# A nanobody at an acidic patch of an acetyltransferase

An exposed, acidic surface is hard to grip: its carboxylates and backbone groups are already well served by water, and a binder must replace that water with well-placed partners. The site studied here, on a GCN5 family acetyltransferase from Paenibacillus, combines an acidic loop, neighboring strands and the end of a helix. All structures and binding effects described are computed predictions rather than measurements.

Target sequence: MTNLIVHEVADLNAADLTEILRESTEEGHRHINRLLREYITGTNRFDQESEALFACRMDHRLIGICGLNRDPYAEANIGRVRRLYVLKEFRGHGVGRRLVEAVIHMASSHYSKLVLKTDNPQASEFYKRLGFREISNNGLVTHELQF

Starting nanobody: QVQLQESGGGLVQAGGSLTLSCAVSGLTSRVKATGWFRQAPGKEREFVAAIRWFTGAAYYTDSVKGRFTISRDNAKNTVFLQMNSLKPEDTAVYYCAAARTGSRSRFANPDGYDYWGQGTQVTVSS

This is the structural model for those sequences.
């Protein structure tokens, strides 16, 4: 169909995020603004060993983003899915799946399991289709994928 | 043990192109990144470009962005530096280096690299 490319972001440019930031904010999401602030201030640049920030682009347009951090709440062998967002126009076209699959692929080589937290039922079903298992009452983790 | 061997250096006129190669051999499973550094006479060794092996992500110093491209042939464990639009200030000995870390925060720092090649001279005449 469309020439969609998923790649690791080498250097995140705030101008690239303009469309994602605007749309996510309009939808009431705060996590993309948090991503940008943490990146700019240096508190989370997704740049440690076994970390990465992935982008999906159509041509030069950034249409989706998702990151992999070492889980800050756990031992070093656990990874965490961070900051997934896909532009509304491109939802239902496999962009989110491709992004999370890139995260899973990298995580499988570096961690014993991959975790995430979401209270969104649609997101929960999306992650379950990708092999995550829902777990109960952690406060910090709602889904996990064992490797 | 990881061994690195550079090739492709030489004399070229300003505006010209060269491709440097770095063959990486030995315990290559320990290598997570490869970088190129350069050192002109009387100057410190400076970062040029790096490639993260797992993702293929490429990093460049500002002065070479748009002119140089780093790439990797995964099948041969060979890393290339394509240098276009060469300028006299690109004249230097170019060193290939390999890191056991994939941490991008270390890529521009020579201390982040565990193995070094012997260097290849690039001379750009006006």
């Amino acid at each position: 169909m469309t020439n969609l490319i998923v790649h690791e972001v080498a250097d995140l440019n705030a101008a690239d995020l303009t469309e994602i930031l605007r749309e996510s904010t309009e939808e009431g999401h705060r996590h993309i603004n948090r991503l940008l602030r943490e990146y700019i201030t240096g508190t989370n640049r997704f740049d440690q060993e076994s970390e990465a920030l992935f982008a999906c682009r159509m041509d030069h347009r950034l249409i989706g983003i998702c990151g992999l951090n070492r889980d800050p709440y756990a031992e070093a062998n656990i990874g965490r899915v961070r900051r997934l967002y896909v532009l509304k126009e491109f939802r239902g076209h496999g962009v989110g799946r491709r992004l999370v699959e890139a995260v899973i692929h990298m995580a499988s080589s570096h961690y014993s399991k991959l975790v995430l937290k979401t209270d969104n039922p649609q997101a929960s079903e999306f992650y379950k289709r990708l092999g995550f298992r829902e777990i109960s009452n952690n406060g910090l983790v709602t889904h996990e994928l064992q490797f | 043990q990881v061994q690195l061997q550079e090739s492709g250096g030489g004399l070229v006129q300003a505006g010209g192109s060269l491709t440097l190669s770095c063959a990486v051999s030995g315990l290559t499973s320990r290598v997570k990144a490869t970088g190129w550094f350069r050192q002109a006479p009387g100057k410190e060794r400076e970062f040029v470009a790096a490639i993260r092996w797992f993702t293929g992500a490429a990093y460049y110093t500002d002065s070479v962005k748009g002119r140089f491209t780093i790439s990797r042939d995964n099948a041969k464990n060979t890393v290339f530096l394509q240098m276009n639009s060469l300028k006299p200030e690109d004249t230097a000995v170019y060193y290939c280096a390999a890191a056991r870390t994939g941490s991008r925060s270390r890529f521009a720092n020579p201390d982040g690299y565990d193995y070094w090649g012997q260097g290849t001279q690039v001379t750009v005449s006006s």

Numbering runs sequentially along each chain, without an antibody scheme. Target residues are labeled as such; all others are the nanobody's.

Initially, CDR2 meets target Glu8 through Arg52, Thr55 and Ala57, and the helix through Phe54, while CDR3 lies along target Asp47 to Glu49. Each variant is built on and compared with the working design, the best so far.

## CDR3 and the acidic loop

The first variant swaps Arg104 to Gly and Ser105 to Arg. Arg104 hydrogen-bonds to the backbone of target Val9, Ala10, Arg45 and Asp47, whereas Ser105 only grazes target Asp47 and Gln48. Predicted binding is much weaker, and the model finds no reliable placement. Net charge is unchanged, which suggests that the position of the arginine matters.

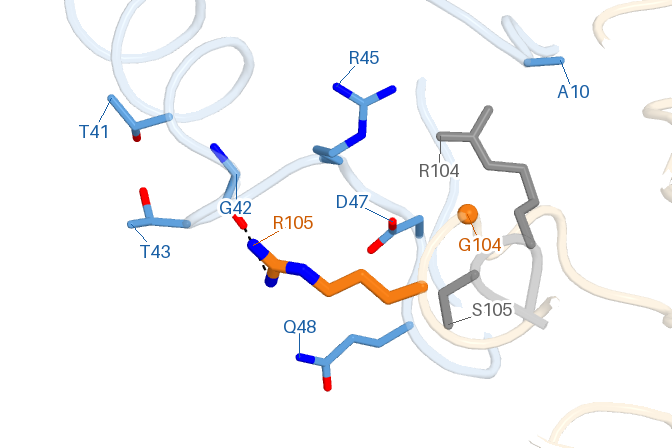
Arg104 to Gly and Ser105 to Arg near target Ala10, Arg45 and Asp47, with old side chains gray, new ones orange and target residues blue. Dashes in these pictures mark polar contacts in a single prediction; some don't hold up in repeat predictions, and the text doesn't count them.

Tyr59 to Phe comes paired with Ser103 to His. Tyr59, in CDR2, rests on target Ala10; Ser103 hydrogen-bonds to the backbone of target Asp47 and lies against target Gln48 and Glu49. The pair is computed to be highly unfavorable, leaving the complex uncertain. A rigid imidazole may fit poorly so close to the loop.

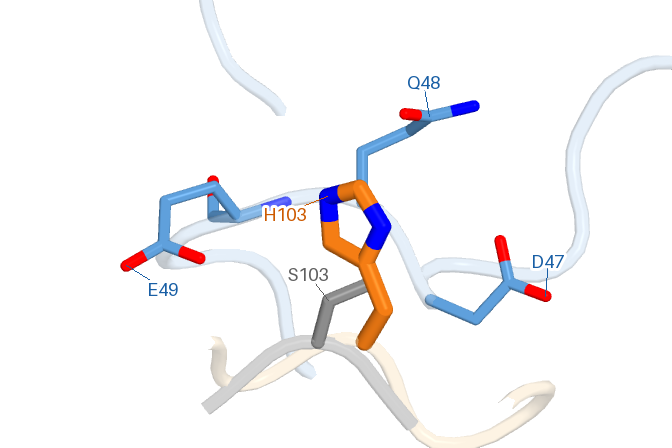
Ser103 to His beside target Asp47, Gln48 and Glu49.

Next come Arg100 to Gly, Gly102 to Ser and Arg104 to Tyr. The first two residues only brush target Glu49, while Arg104 holds the backbone bonds already described. This variant is far less likely to bind, by the model, and has no dependable pose. Tyrosine cannot reproduce a guanidinium's several hydrogen-bond donors, and losing two positive charges may also hurt.

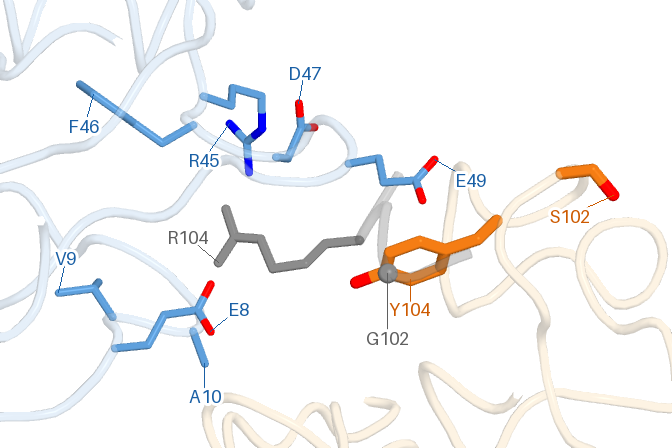
Arg104 to Tyr and Gly102 to Ser, overlaid on the earlier pose near target Ala10, Arg45, Asp47 and Glu49.

Another variant combines Tyr59 to Phe, Ser105 to Arg and Arg106 to Lys. Tyr59 touches target Ala10, Ser105 skims the acidic loop, and Arg106 has no steady partner. The combination is predicted to strengthen binding, and all three swaps enter the working design. Arg105 forms a salt bridge with target Asp47, a plausible source of the gain. Phe59 keeps the ring contact, Lys106 stays free, and Arg104 trades its bond to target Val9 for packing on target Ala10. Evidently Phe59 and Arg105 can be tolerated, which points to their partner swaps in the earlier losses.

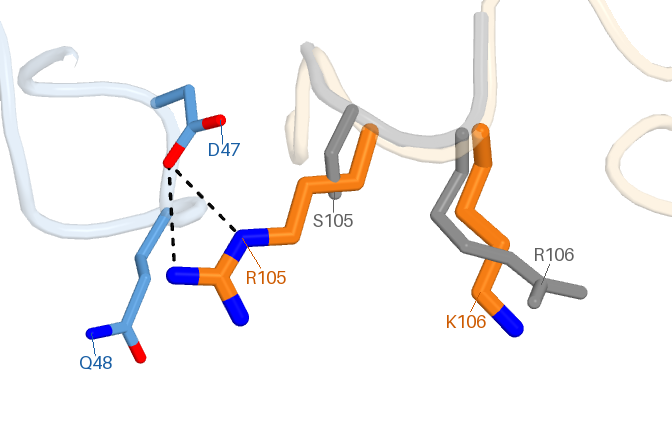
Ser105 to Arg and Arg106 to Lys beside target Asp47 and Gln48.

## CDR2, the strands and the helix

Arg52 to Phe, Phe59 to Glu and Arg104 to Met are made together. Arg52 forms a salt bridge with target Glu8 and bonds to the backbone of target Gln48, Glu49 and Glu51. Phe59 covers target Ala10, and Arg104 bonds to the backbone nearby. The set is predicted to diminish binding sharply, and no convincing complex emerges. Removing two cationic donors while adding a carboxylate probably suits this acidic surface badly.

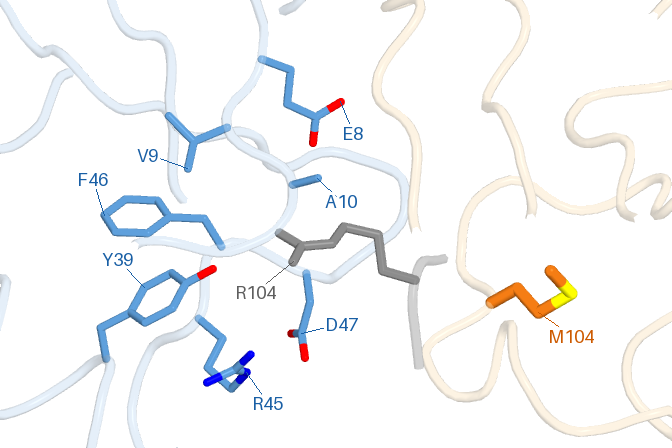
Arg104 to Met, overlaid on the earlier pose near target Ala10, Arg45 and Asp47.

The next swaps are Thr55 to Ile and Arg105 to Val. Thr55 hydrogen-bonds to target Glu8 and touches target Phe54; Arg105 pairs with target Asp47. Predicted binding becomes much weaker, with no trustworthy pose. Each swap deprives a carboxylate of a polar partner, so either could be responsible.

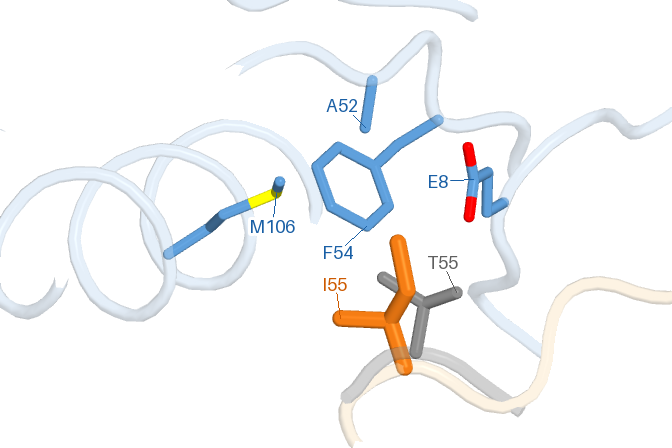
Thr55 to Ile, overlaid on the earlier pose near target Glu8, Ala52, Phe54 and Met106.

Phe54 to Gln is combined with Thr101 to Lys. The nanobody's Phe54 lies on target His105, Met106 and Ser109 in the helix, and Thr101 scarcely reaches target Glu49. The pair is predicted to boost binding greatly and is carried into the working design.

Gln54 touches only target Met106, and Lys101 has no steady contact, but the pose shifts. Lys32 now meets target Glu49, Arg52 reaches target Met106, and Phe59 adds target Asp47. Ser103 bonds to target Glu49, while Arg104 leaves target Ala10 for the helix end. Removing the ring may allow this reseating, and the added charge may help, but the two effects cannot be separated.

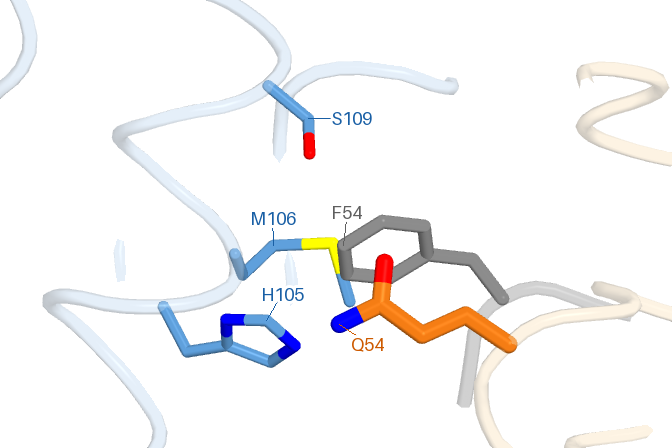
Phe54 to Gln beside target His105, Met106 and Ser109.

## CDR3 between the loop and the helix

One variant brings together Phe59 to Asn, Ser103 to Tyr and Arg104 to Glu. Phe59 spans target Ala10 and Asp47, and Ser103 bonds to target Glu49 through backbone and side chain. Arg104 lies on target Ser50 and Tyr111 and bonds to the backbone of target Ala76 and His110. The trio is computed to be strongly unfavorable, without a well-defined complex. Among several likely causes, glutamate cannot donate hydrogen bonds to carbonyls as arginine does.

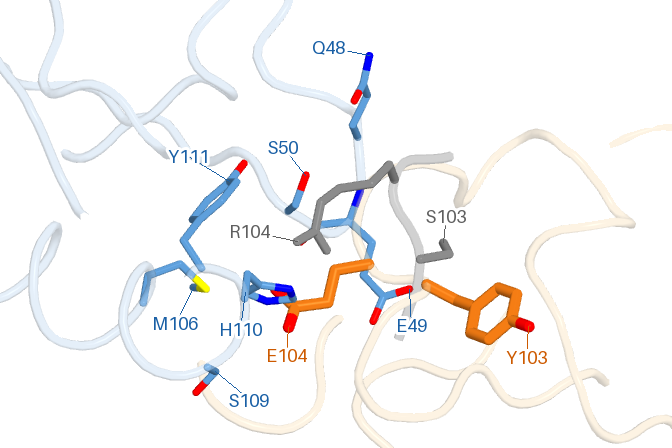
Arg104 to Glu and Ser103 to Tyr, overlaid on the earlier pose near target Glu49, Ser50, His110 and Tyr111.

Ser103 to Tyr is also tried with Ala58 to Met. Ala58 has only a glancing contact with target Ala10, while Ser103 holds target Glu49. The model makes this variant far less likely to bind and cannot place it reliably. As with histidine, a ring at 103 may be awkward, although Met58 could contribute.

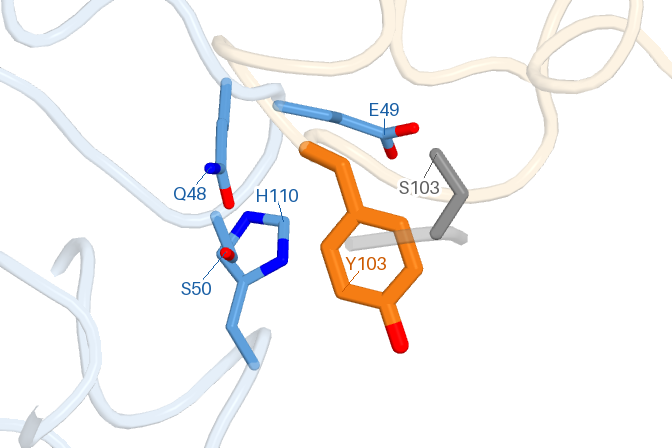
Ser103 to Tyr, overlaid on the earlier pose near target Gln48, Glu49, Ser50 and His110.

Gly102 to Glu accompanies Phe107 to Tyr. Gly102 just brushes target Glu49; Phe107 lies across target Asp47 to Glu49 and shares a backbone hydrogen bond with target Asp47. These swaps are predicted to weaken binding severely. In a shifted pose, Glu102 gains target Ser50 and His110, but Tyr107 loses steady contact and Arg104 returns toward target Ala10. The new contacts apparently do not repay the lost cover over the loop.

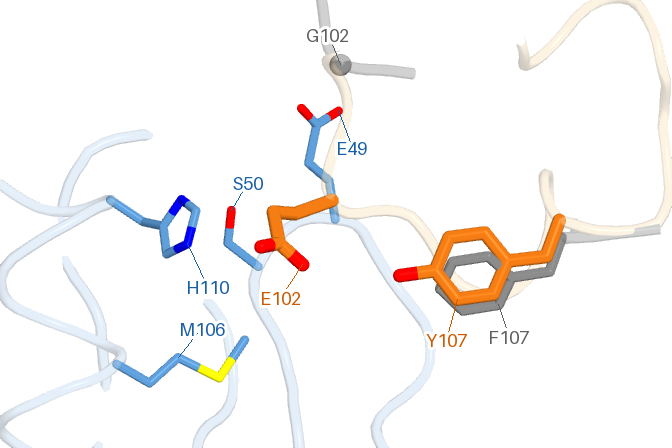
Gly102 to Glu and Phe107 to Tyr near target Glu49, Ser50 and His110, with the earlier nanobody overlaid on the new pose.

Three swaps toward greater hydrophobicity follow: Gln54 to Met, Ala99 to Val and Ser103 to Leu. Gln54 touches target Met106, Ala99 grazes target Glu49, and Ser103 bonds to that glutamate. Predicted binding is essentially unchanged, so the working design stays. Met54 adds target His105 and Val99 packs on target Glu49, while Phe59 and Phe107 lose packing on target Asp47. Leu103 retains the backbone bond to target Glu49, suggesting that serine's hydroxyl is dispensable in this combination.

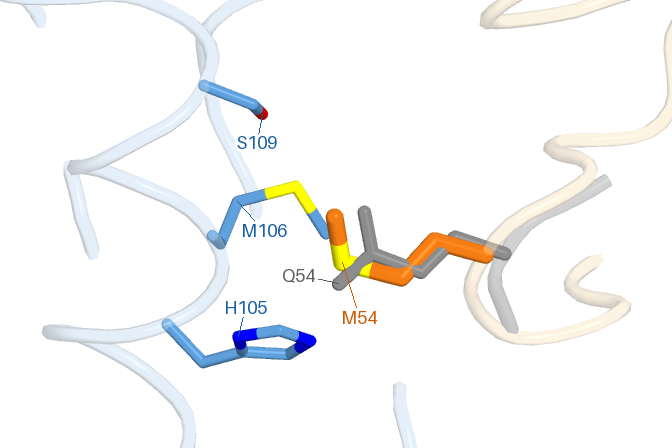
Gln54 to Met beside target His105, Met106 and Ser109.

## Around the target's Glu8, Asp47 and Glu49

Thr55 to Ser and Lys106 to Arg are both conservative swaps. Thr55 bonds to target Glu8, and Lys106 now rests on target Asp47. Together they are computed to be unfavorable. Ser55 keeps the hydrogen bond, and Arg106 gains a salt bridge to target Asp47 and a bond to the backbone of target Gly42. However, Arg104 loses target Tyr111 and Phe107 loses target Gln48, so the new bonds may come at the expense of packing.

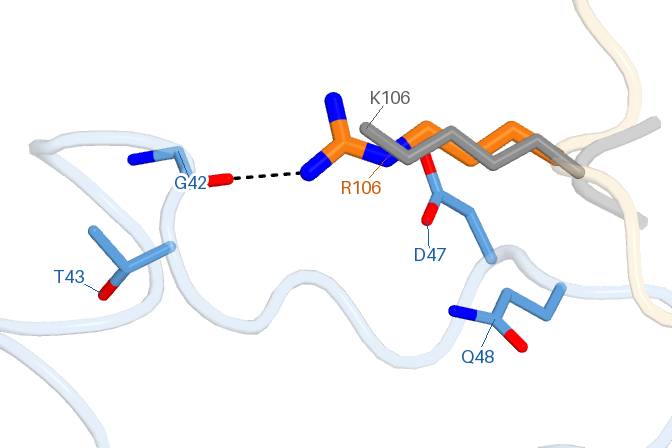
Lys106 to Arg near target Gly42, Thr43, Asp47 and Gln48.

Phe59 to Ser is paired with Arg105 to His. Phe59 covers target Ala10 and Asp47, and Arg105, in the current pose, shares a backbone hydrogen bond with target Glu49. Predicted binding is far weaker. The nanobody adopts a different pose in which both new residues make only marginal contact. Losing the ring, the charge or both probably undermines the former arrangement.

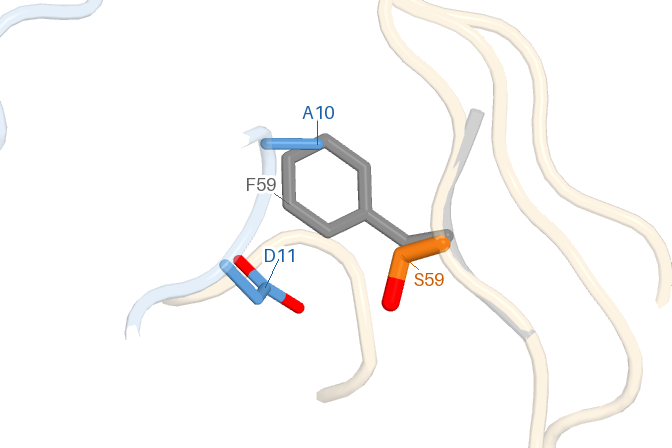
Phe59 to Ser near target Ala10 and Asp11, with the earlier nanobody overlaid on the new pose.

Ser103 to Ala and Lys106 to Arg alter residues that contact target Glu49 and Asp47, respectively. The variant is less likely to bind, by the model. Ala103 keeps only the backbone bond, Arg106 again forms its salt bridge, and Arg104 again loses target Tyr111. This repeated pattern casts suspicion on Arg106, although it is never tested alone.

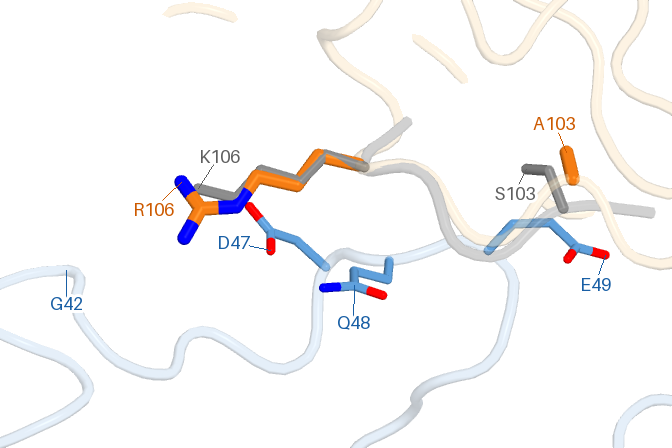
Lys106 to Arg and Ser103 to Ala near target Asp47, Gln48 and Glu49.

Phe59 to Leu and Phe107 to His replace two rings that both lie on target Asp47. The change is predicted to diminish binding greatly, and the pose becomes uncertain. Smaller side chains may lack the broad nonpolar faces that cover this stretch.

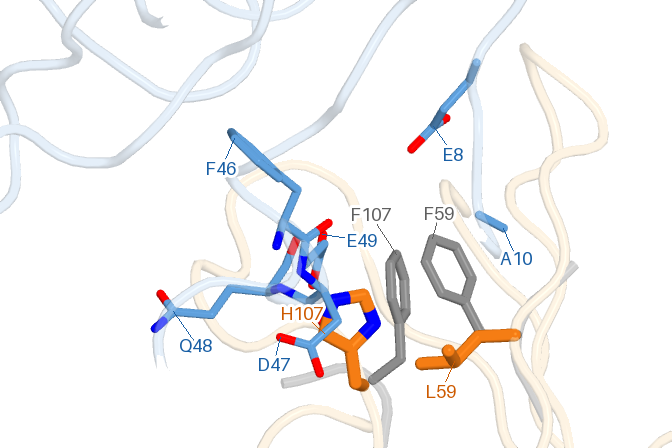
Phe107 to His and Phe59 to Leu, overlaid on the earlier pose near target Ala10, Asp47, Gln48 and Glu49.

Phe59 to Leu also appears with Gly102 to Asn and Ser103 to Asn. The old residues cover target Ala10 and Asp47, graze target Glu49, and bond to it, respectively. The set is computed to be very unfavorable. As the pose shifts, Leu59 keeps only target Ala10, Asn102 bonds to target Glu49, Ser50 and His110, and Asn103 loses serine's hydrogen bonds. Arg104 swings toward target Glu8 and Ala10. Glycine's backbone freedom may be worth more than the added bonds.

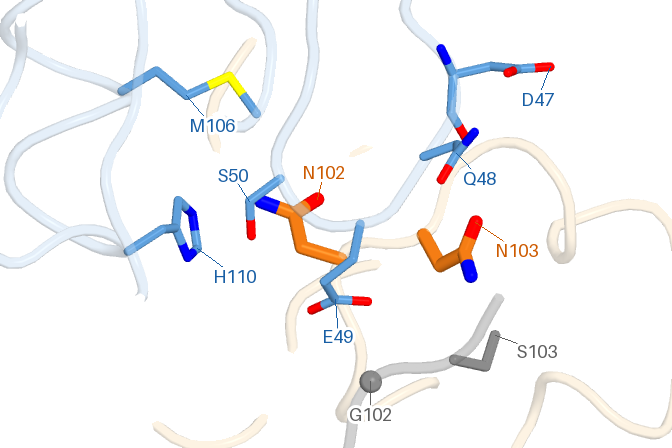
Gly102 to Asn and Ser103 to Asn near target Glu49, Ser50 and His110, with the earlier nanobody overlaid on the new pose.

Gly102 to Met is joined by Arg104 to Leu. Gly102 is barely engaged, whereas Arg104 bridges target Ser50, Ala76, His110 and Tyr111. The pair is predicted to weaken binding markedly. Neither new side chain makes more than slight contact, and Phe59 and Phe107 lose packing on target Asp47. Leucine presumably lacks the reach and donors to anchor CDR3.

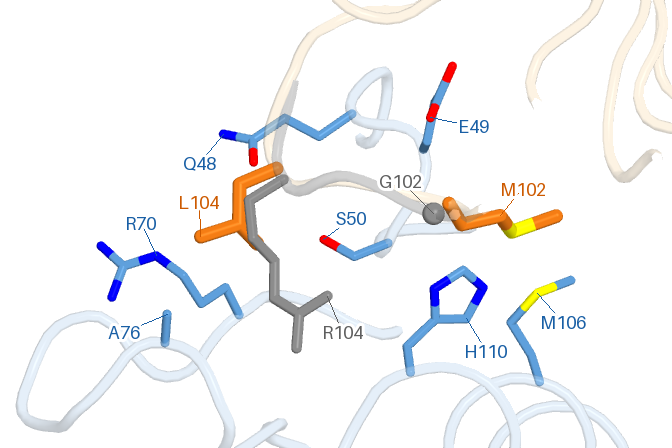
Arg104 to Leu and Gly102 to Met near target Glu49, Ser50, Ala76 and His110.

## The whole interface

The best design carries Phe54 to Gln, Tyr59 to Phe, Thr101 to Lys, Ser105 to Arg and Arg106 to Lys. Its interface is modeled with confidence, and its predicted binding is much stronger than the starting nanobody's.

Final sequence: QVQLQESGGGLVQAGGSLTLSCAVSGLTSRVKATGWFRQAPGKEREFVAAIRWQTGAAFYTDSVKGRFTISRDNAKNTVFLQMNSLKPEDTAVYYCAAARKGSRRKFANPDGYDYWGQGTQVTVSS

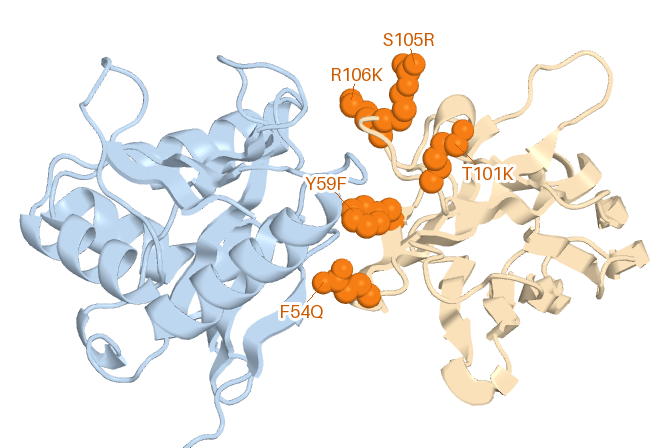
The final complex, with the target pale blue, the nanobody pale orange and side chains that differ from the start as orange spheres.

Because the swaps come in groups, preferences at single positions remain inferences. The predictions favor two arginine anchors: Arg52 at target Glu8 and the loop backbone, and Arg104 at the backbone of target Ala76 and His110. They also favor a hydroxyl at 55 for target Glu8, and phenylalanines at 59 and 107 over target Ala10 and Asp47 to Glu49. Against the helix, a flexible glutamine or methionine appears to suit position 54.

Elsewhere in CDR3, the model prefers glycine at 102, serine or possibly leucine at 103 with its backbone bonded to target Glu49, arginine at 105, and lysine at 101 and 106. It disfavors variants that add acidic residues, put a ring at 103, replace Arg104, or gain hydrogen bonds and salt bridges while giving up the surrounding packing.